Scientist: The binder covers a surface made of the target's N-terminal helix, the loop and start of a helix that follow, and a hydrophobic stretch further along. The target is a Trm112 family protein from a Verrucomicrobiota bacterium, and the binder is a nanobody, numbered sequentially rather than by an antibody scheme.

Target: MEETLLELLCAPLSHAALRMASSTELRQINSRIQQRLIRNRDGSILDIELDGSLLCESEKTCYPIRDGLPVLVPGEAFDWPLTS

Starting nanobody: QVQLVESGGGSVQAGGSLRLSCAASGKDVIPAFYGWFRQAPGKEREGVAALLTVLRKPYYADSVKGRFTVSLDNAKNTVYLQMNSLKPEDTALYYCAATTRIPSGWSSPEEYDYWGQGTQVTVSA

Structure prediction before any mutation:
């Protein structure tokens, strides 16, 4: 029963496993957000720092956590790590 | 690289209360889940309570529902287990655990990467 609720916290399209971004990863993400260097899959440039992020290793994407809420929406995902 | 240190264990009579603390320290790790486990002599380690940090959603074993409460103080990086209405069967070594992955189940010890050394809780009749 409890396991079913945890399965809902996966990547929205691939259903791949997620983990919390580390402190270092989050600082790097937020630094690039401040520089307007992160574009999500909807095409929007992120301009507000994140409270945290859920990383999908297999997709090489992150999903934002805003105001303590995970945003597991395909269009809100962004690539991580960034390709130069 | 998270270090977990439990405290607050001790001896109490049945019906009493204890609050366990688990101080998390270390660099670069933000746990997705904290768990409390216990192990009595001759028994397997069992999940007692857990907290999904991102949603602050608690999970409890049926044997402790309504009596135990898990909580997190983000400012202190400390997770607590408030244990009320204690029974002799709650006697065990209590462990704090943490993981950065979103596990498939909250009560499976193999899903947790970081463990404390444990704190003893003894409840006398």
């Amino acid at each position: 029963m409890e396991e079913t609720l945890l399965e809902l916290l996966c990547a929205p399209l691939s259903h791949a496993a997620l983990r919390m971004a580390s402190s270092t990863e989050l600082r790097q993400i937020n630094s690039r957000i401040q520089q307007r260097l992160i574009r999500n899959r909807d095409g929007s440039i992120l301009d507000i720092e994140l409270d945290g992020s859920l990383l999908c290793e297999s997709e090489k994407t992150c999903y934002p956590i805003r105001d303590g809420l995970p945003v597991l929406v395909p269009g809100e995902a962004f690539d991580w790590p960034l390709t130069s | 690289q998270v270090q977990l240190v439990e405290s607050g264990g001790g001896s109490v009579q049945a019906g009493g209360s204890l609050r366990l603390s688990c101080a998390a320290s270390g660099k670069d790790v933000i746990p997705a889940f904290y768990g409390w486990f216990r192990q009595a002599p001759g028994k397997e380690r069992e999940g007692v309570a857990a907290l999904l940090t991102v949603l602050r959603k608690p999970y409890y074993a049926d044997s402790v529902k309504g009596r135990f409460t898990v909580s997190l103080d983000n400012a202190k990086n400390t997770v607590y287990l408030q244990m009320n209405s204690l029974k002799p069967e709650d006697t065990a070594l209590y462990y704090c655990a943490a993981t950065t992955r979103i596990p498939s189940g909250w009560s499976s010890p193999e899903e947790y990467d970081y463990w404390g050394q444990g704190t003893q809780v003894t409840v006398s009749a």

Colleague: All structures and effects on binding here come from computer modelling, not measurement. Each mutant is compared with the parent sequence, the best design so far.

Scientist: What does p.Ile30Val/p.Tyr59Trp/p.Arg101Trp do? In the nanobody, CDR1's Ile30 rests on target Met20, Ser22 and Ser23, CDR2's Tyr59 on Glu2, and CDR3's Arg101 grazes Leu18 and Arg19.

Colleague: It is predicted to be advantageous and becomes the parent sequence. Val30 gives up Ser23, Trp59 reaches target Leu5 and Leu6, and Trp101 spreads over Ala17, Leu18, Arg19 and Glu57. The broad rings probably bury more surface, though no change is tested alone.

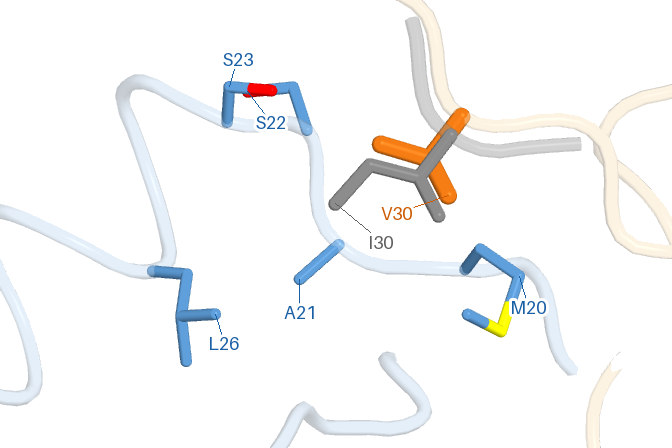
The p.Ile30Val change beside target Met20, Ser22 and Ser23, with the old side chain gray, the new one orange and target residues blue. Throughout, dashed lines are the polar contacts of just the one model drawn; some don't hold up in repeat predictions, and the text doesn't count them.

Scientist: And p.Asp28Thr/p.Thr100Tyr/p.Ser104Gly? Asp28 hydrogen-bonds to target Ser23 and Thr24, Thr100 pairs backbones with Met20, and Ser104 brushes Glu3 and Leu6.

Colleague: The prediction is severely damaging, with no reliable placement of the nanobody. Losing aspartate's carboxylate, well suited to the exposed backbone at a helix's start, is one possible cause.

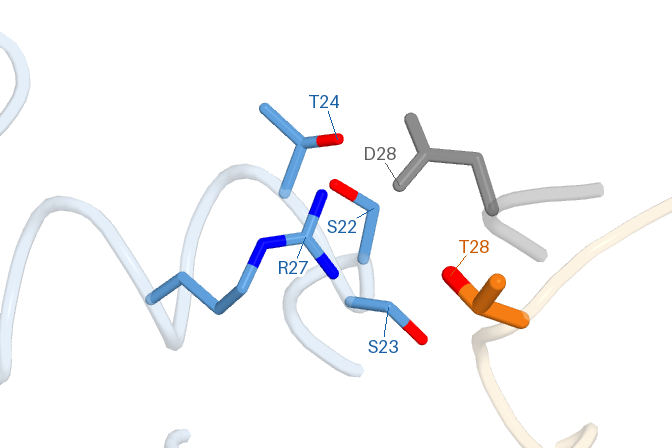
The p.Asp28Thr change overlaid on the parent's pose, near target Ser22, Ser23 and Thr24.

Scientist: What about p.Asp28Tyr/p.Pro103Gly? Asp28 has those same bonds, and CDR3's Pro103 just reaches target Leu6.

Colleague: This too is predicted to be highly damaging, and the docking becomes uncertain. Tyrosine may fit the small polar site poorly, while glycine could loosen CDR3.

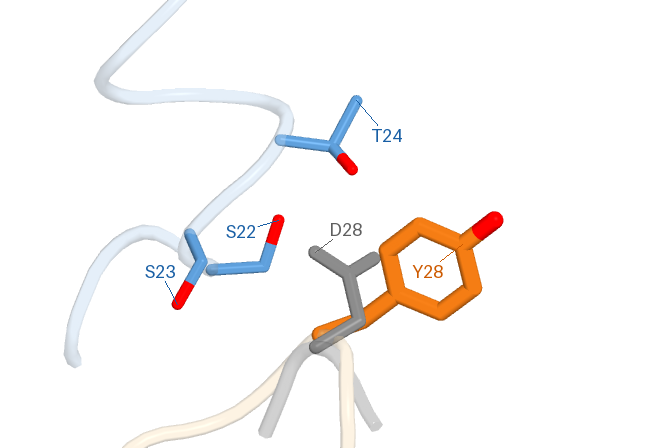
The p.Asp28Tyr change laid onto the parent's pose, by target Ser22, Ser23 and Thr24.

Scientist: In CDR3, take p.Trp101Phe/p.Trp106Leu/p.Ser107Met. Trp101 covers target Ala17 to Arg19 and Glu57, Trp106 skims Glu3 and Leu6, and Ser107 skims Glu3.

Colleague: Together they are predicted to be very damaging. Phe101 keeps only Arg19, Leu106 meets Leu6, and Met107 finds no lasting partner. The nanobody's Trp59 and Ile102 also lose packing, suggesting a disturbance beyond the changed sites.

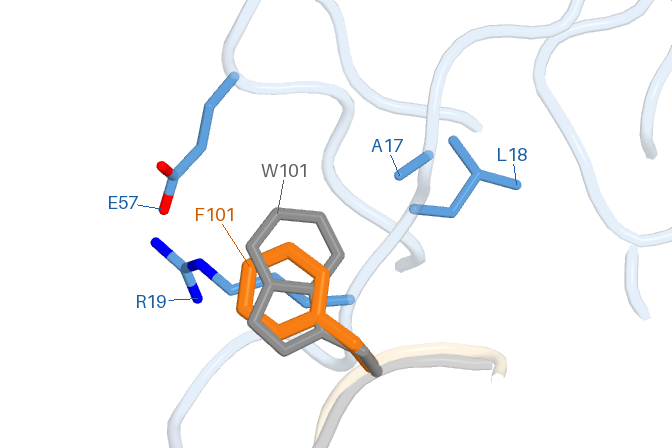
The p.Trp101Phe change against target Ala17, Leu18, Arg19 and Glu57.

Scientist: How does p.Trp59Tyr/p.Trp101Arg/p.Gly105Ser fare? Trp59 lies on target Leu5 and Leu6, Trp101 on the patch around Arg19, and Gly105 lightly on Glu3 and Leu6.

Colleague: It is predicted to be damaging. Tyr59 and Arg101 make only glancing contacts, as does Ser105 with Glu3. Reduced coverage at the two tryptophan sites is a plausible reason.

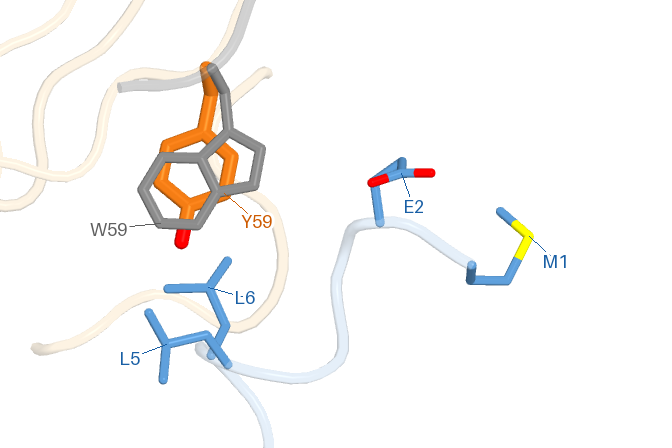
The p.Trp59Tyr change near target Glu2, Leu5 and Leu6.

Scientist: Consider p.Asp28Gly/p.Leu52Ile/p.Val54Pro. Asp28 bonds to target Ser23 and Thr24, while in CDR2 Leu52 grazes Leu9 and Val54 sits on Ile65.

Colleague: The modelled effect is strongly damaging, leaving no trustworthy arrangement of the pair. Glycine has no side chain to accept hydrogen bonds, and proline might distort CDR2.

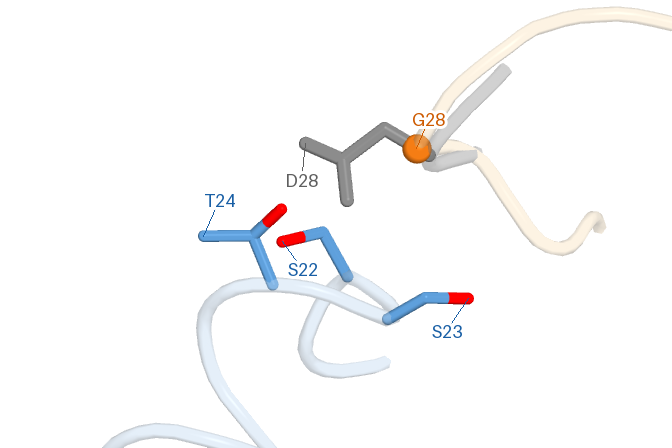
The p.Asp28Gly change superposed on the parent's pose, beside target Ser22, Ser23 and Thr24.

Scientist: What of p.Ala32Ser/p.Lys57Arg/p.Trp59Phe? CDR1's Ala32 brushes target Met20, CDR2's Lys57 leans on Leu5, and Trp59 covers Leu5 and Leu6.

Colleague: That combination is predicted to be damaging. Ser32 settles against Met20 and Arg57 keeps Leu5, but Phe59 trades Leu5 for Glu2. The smaller ring may shield the leucines less well.

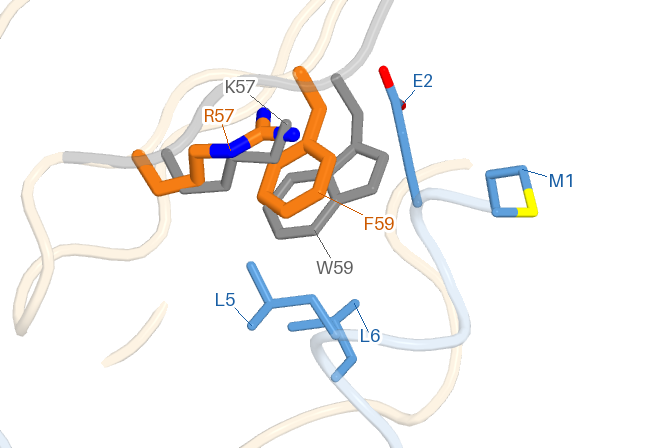
The p.Trp59Phe and p.Lys57Arg changes by target Glu2, Leu5 and Leu6.

Scientist: And p.Val29Gln/p.Gly105Ser? CDR1's Val29 has no consistent partner, and Gly105 skims target Glu3 and Leu6.

Colleague: The pair is predicted to be advantageous, giving a new parent sequence. Gln29 stays clear of the target, Ser105 touches it just as lightly, and Trp59 loses its packing on Leu5. The contacts don't explain the gain.

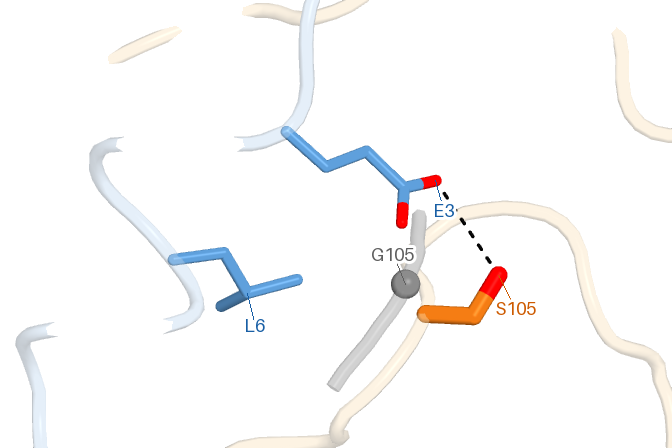
The p.Gly105Ser change next to target Glu3 and Leu6.

Scientist: What happens with p.Ser105Thr/p.Ser107Leu? Both serines sit at the fringe of target Glu3, and Ser105 also grazes Leu6.

Colleague: The mutant is predicted to be damaging. Thr105 only brushes Leu6, and Leu107 holds nothing steadily. The nanobody's Asp28 and Trp59 each lose a hydrogen bond to target backbone, so the extra bulk may act indirectly.

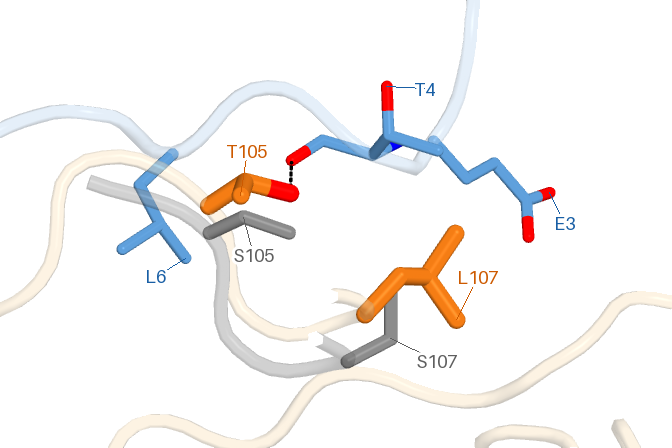
The p.Ser105Thr and p.Ser107Leu changes near target Glu3, Thr4 and Leu6.

Scientist: How about p.Trp101Arg/p.Ser105Gly? Trp101 spans target Ala17 to Arg19 and Glu57, and Ser105 skims Glu3 and Leu6.

Colleague: This is predicted to be tolerated, with essentially no difference, so the parent sequence stays. Arg101 grazes Leu18 and Arg19, and Gly105 grazes Leu6. The nanobody's Leu52, Val54 and Trp59 gain packing on Leu9, Met20 and Leu5 respectively, perhaps compensating. Trp101 therefore seems dispensable here.

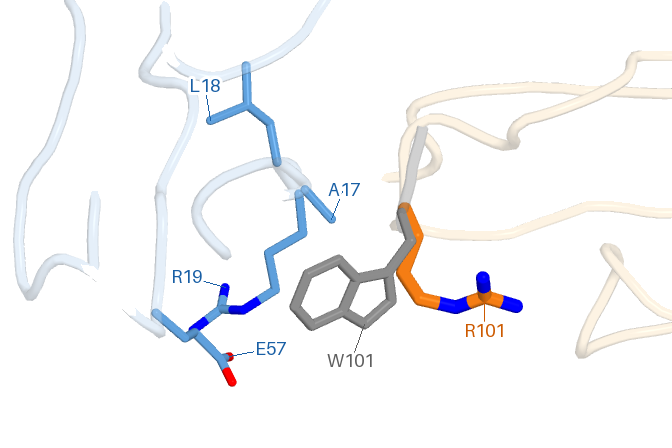
The p.Trp101Arg change facing target Ala17, Leu18, Arg19 and Glu57.

Scientist: And p.Ala32Gly/p.Lys57Thr/p.Trp101Arg? Ala32 lightly meets target Met20, Lys57 lies on Leu5, and Trp101 covers its usual patch.

Colleague: Here the prediction is severely damaging, and no dependable binding position emerges. Since Arg101 was just tolerated, the changes at 32 and 57, or the combination, are likelier causes.

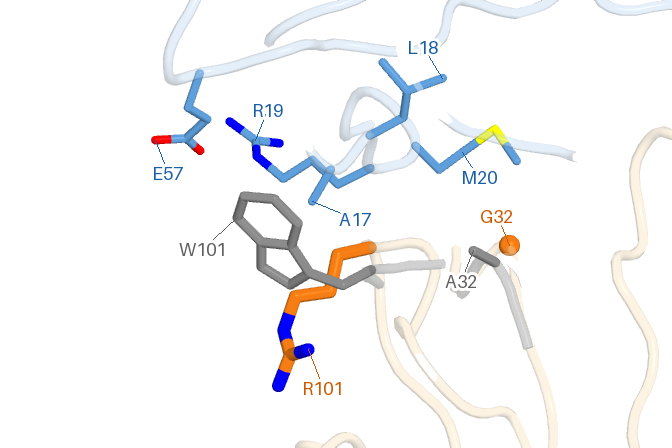
The p.Trp101Arg and p.Ala32Gly changes near target Leu18, Arg19, Met20 and Glu57.

Scientist: What does p.Val30Asn/p.Leu55Gly do? Val30 rests on target Met20 and Ser22, and CDR2's Leu55 on Leu69 and Pro70.

Colleague: It is predicted to be tolerated, about level with the parent sequence, which is kept. Asn30 retains Met20 and hydrogen-bonds to Ser23 and Ala21's backbone. Gly55 pairs backbones with target Gly68, and the nanobody's Val54 gains Met20 and Leu69, possibly offsetting the missing leucine.

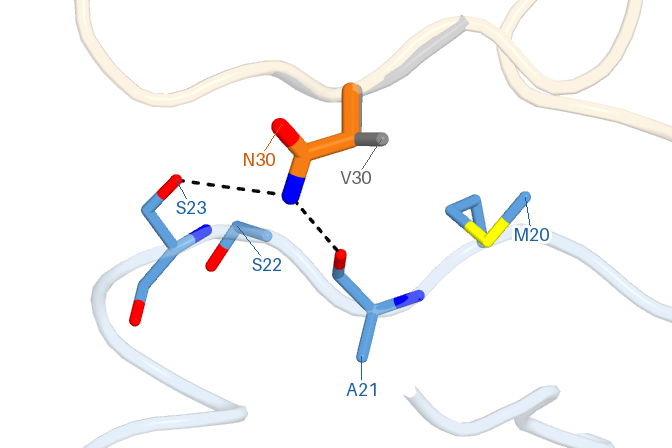
The p.Val30Asn change among target Met20, Ala21, Ser22 and Ser23.

Scientist: Take p.Asp28Glu/p.Ala32Ser/p.Ser105Arg. Asp28 now bonds to target Ser22, Ser23 and Thr24, Ala32 brushes Met20, and Ser105 brushes Glu3 and Leu6.

Colleague: These are predicted to be very damaging. Glu28 gains a salt bridge to target Arg27 but loses Ser22 and one bond to Ser23's backbone. Ser32 presses on Met20, and Arg105 remains peripheral. Aspartate's shorter reach may matter beyond its charge, though the other changes could contribute.

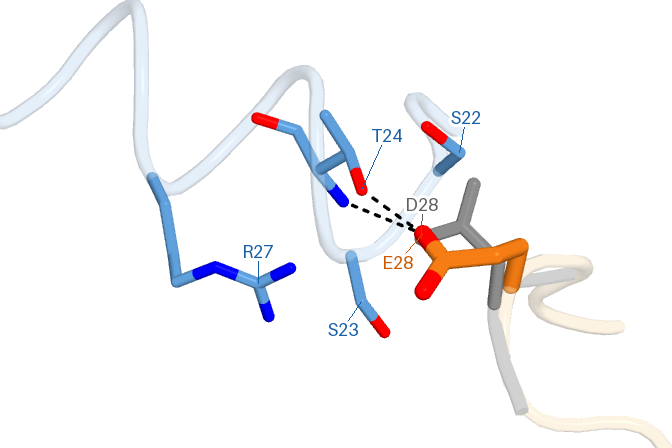
The p.Asp28Glu change with target Ser22, Ser23, Thr24 and Arg27.

Scientist: What about p.Leu55Trp/p.Pro58Met/p.Ser107Ala? Leu55 contacts target Leu69 and Pro70, CDR2's Pro58 has no regular partner, and Ser107 grazes Glu3.

Colleague: The predicted result is heavily damaging. Trp55 adds Leu9, while Met58 and Ala107 make no lasting contact. The nanobody shifts, and its Asp28, Val30 and Phe33 each lose an interaction. The large ring, or losing proline's rigidity, may displace it.

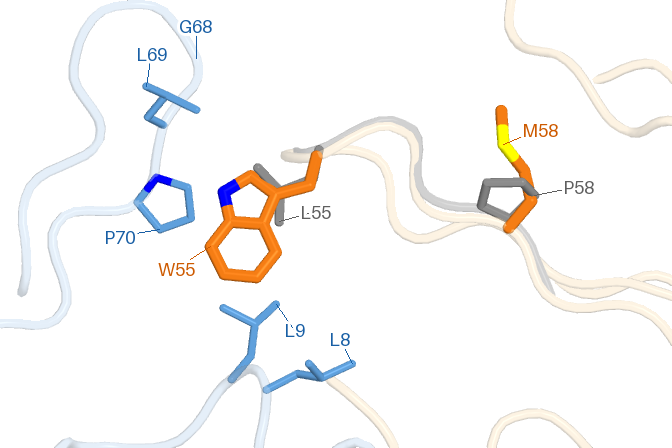
The p.Leu55Trp and p.Pro58Met changes near target Leu9, Leu69 and Pro70.

Scientist: And p.Leu55Gly/p.Lys57Ile/p.Glu111Lys? Leu55 sits on target Leu69 and Pro70, Lys57 on Leu5, and CDR3's Glu111 has no stable contact.

Colleague: This mutant is predicted to be advantageous and becomes the parent sequence. Gly55 again bonds to Gly68's backbone, Val54 gains Met20 and Leu69, and Ala32 closes on Met20. Ile57 offers Leu5 a nonpolar partner, while Lys111 stays clear. Because Gly55 appeared in a neutral mutant, Ile57 or Lys111 may contribute, but neither is isolated.

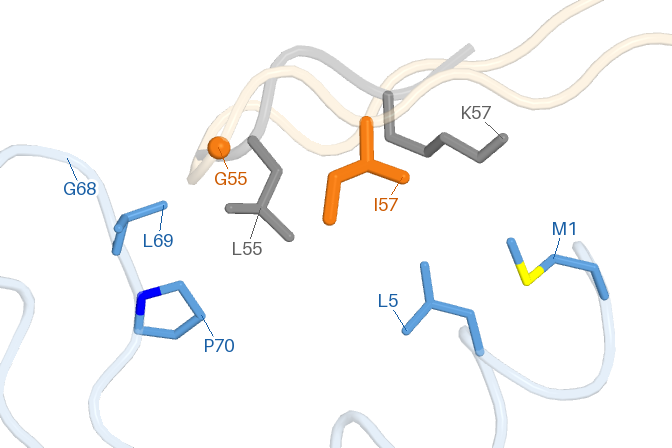
The p.Leu55Gly and p.Lys57Ile changes by target Leu5, Gly68, Leu69 and Pro70.

Scientist: How does p.Pro31Asn/p.Thr53Trp/p.Trp59Arg fare? CDR1's Pro31 and CDR2's Thr53 skim target Met20, and Trp59 covers Glu2, Leu5 and Leu6, bonding to Glu2's backbone.

Colleague: It is predicted to be severely damaging, with the complex left poorly defined. Arginine probably suits the leucines badly, and Trp53 could crowd Met20.

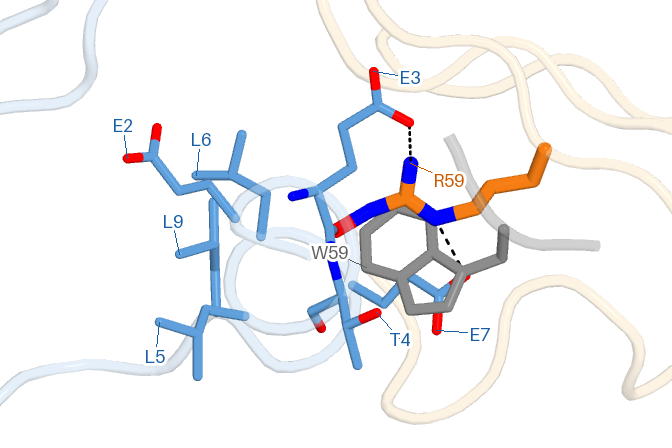
The p.Trp59Arg change alongside target Glu2, Leu5 and Leu6.

Scientist: And p.Val30Ile/p.Trp59Tyr/p.Trp101Arg, restoring the starting residues? Val30 meets target Met20 and Ser22, Trp59 the N-terminal helix, and Trp101 the patch around Arg19.

Colleague: The reversal is predicted to be strongly damaging. Ile30 regains Ser23, but Tyr59 packs against Glu2 alone and Arg101 against Arg19 alone. Given the earlier tolerance of Arg101, losing Trp59 is the leading suspect.

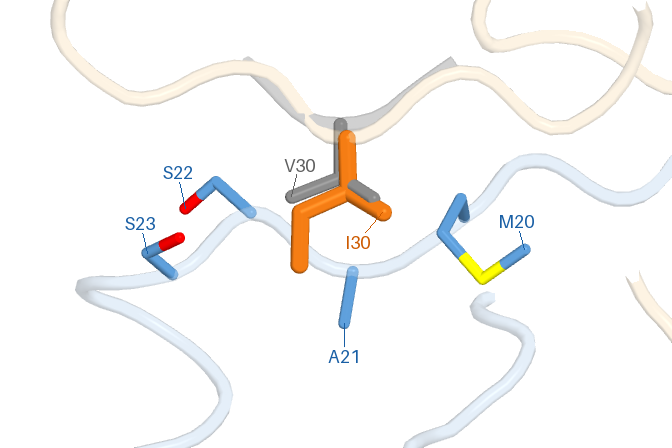
The p.Val30Ile change beside target Met20, Ser22 and Ser23.

Scientist: Which design comes out best, then?

Colleague: The one carrying p.Val29Gln/p.Ile30Val/p.Leu55Gly/p.Lys57Ile/p.Tyr59Trp/p.Arg101Trp/p.Gly105Ser/p.Glu111Lys. It is predicted to be far better than the start, with a confidently modelled interface.

Final nanobody: QVQLVESGGGSVQAGGSLRLSCAASGKDQVPAFYGWFRQAPGKEREGVAALLTVGRIPWYADSVKGRFTVSLDNAKNTVYLQMNSLKPEDTALYYCAATTWIPSSWSSPEKYDYWGQGTQVTVSA

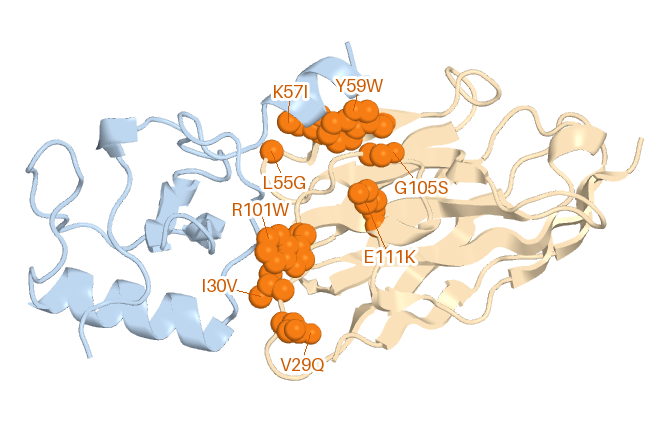
The whole final complex, with the target pale blue, the binder pale orange and side chains differing from the start as orange spheres.

Scientist: What does this target want from a binder?

Colleague: The predictions favor a short carboxylate at nanobody position 28, bonding to target Ser22 through Thr24, and tryptophan at 59, covering Glu2, Leu5 and Leu6. Every mutant replacing either fares worse, although always with other changes. Nonpolar side chains complete the fit: Val30 and Ala32 on Met20, Phe33 on Leu6, Ile57 on Leu5, Ile102 on Leu9 and Leu54, and Val54 on Met20, Ile65, Leu69 and Pro70.

The nanobody's Gly55, Thr100 and Ile102 pair backbones with target Gly68, Met20 and Leu18 respectively, and framework Lys65 forms a salt bridge with Glu2. Trp101 adds broad coverage but looks more replaceable. More tentatively, the predictions favor keeping Ala32 and the CDR prolines, and avoiding added bulk at 53, 55, 105 and 107.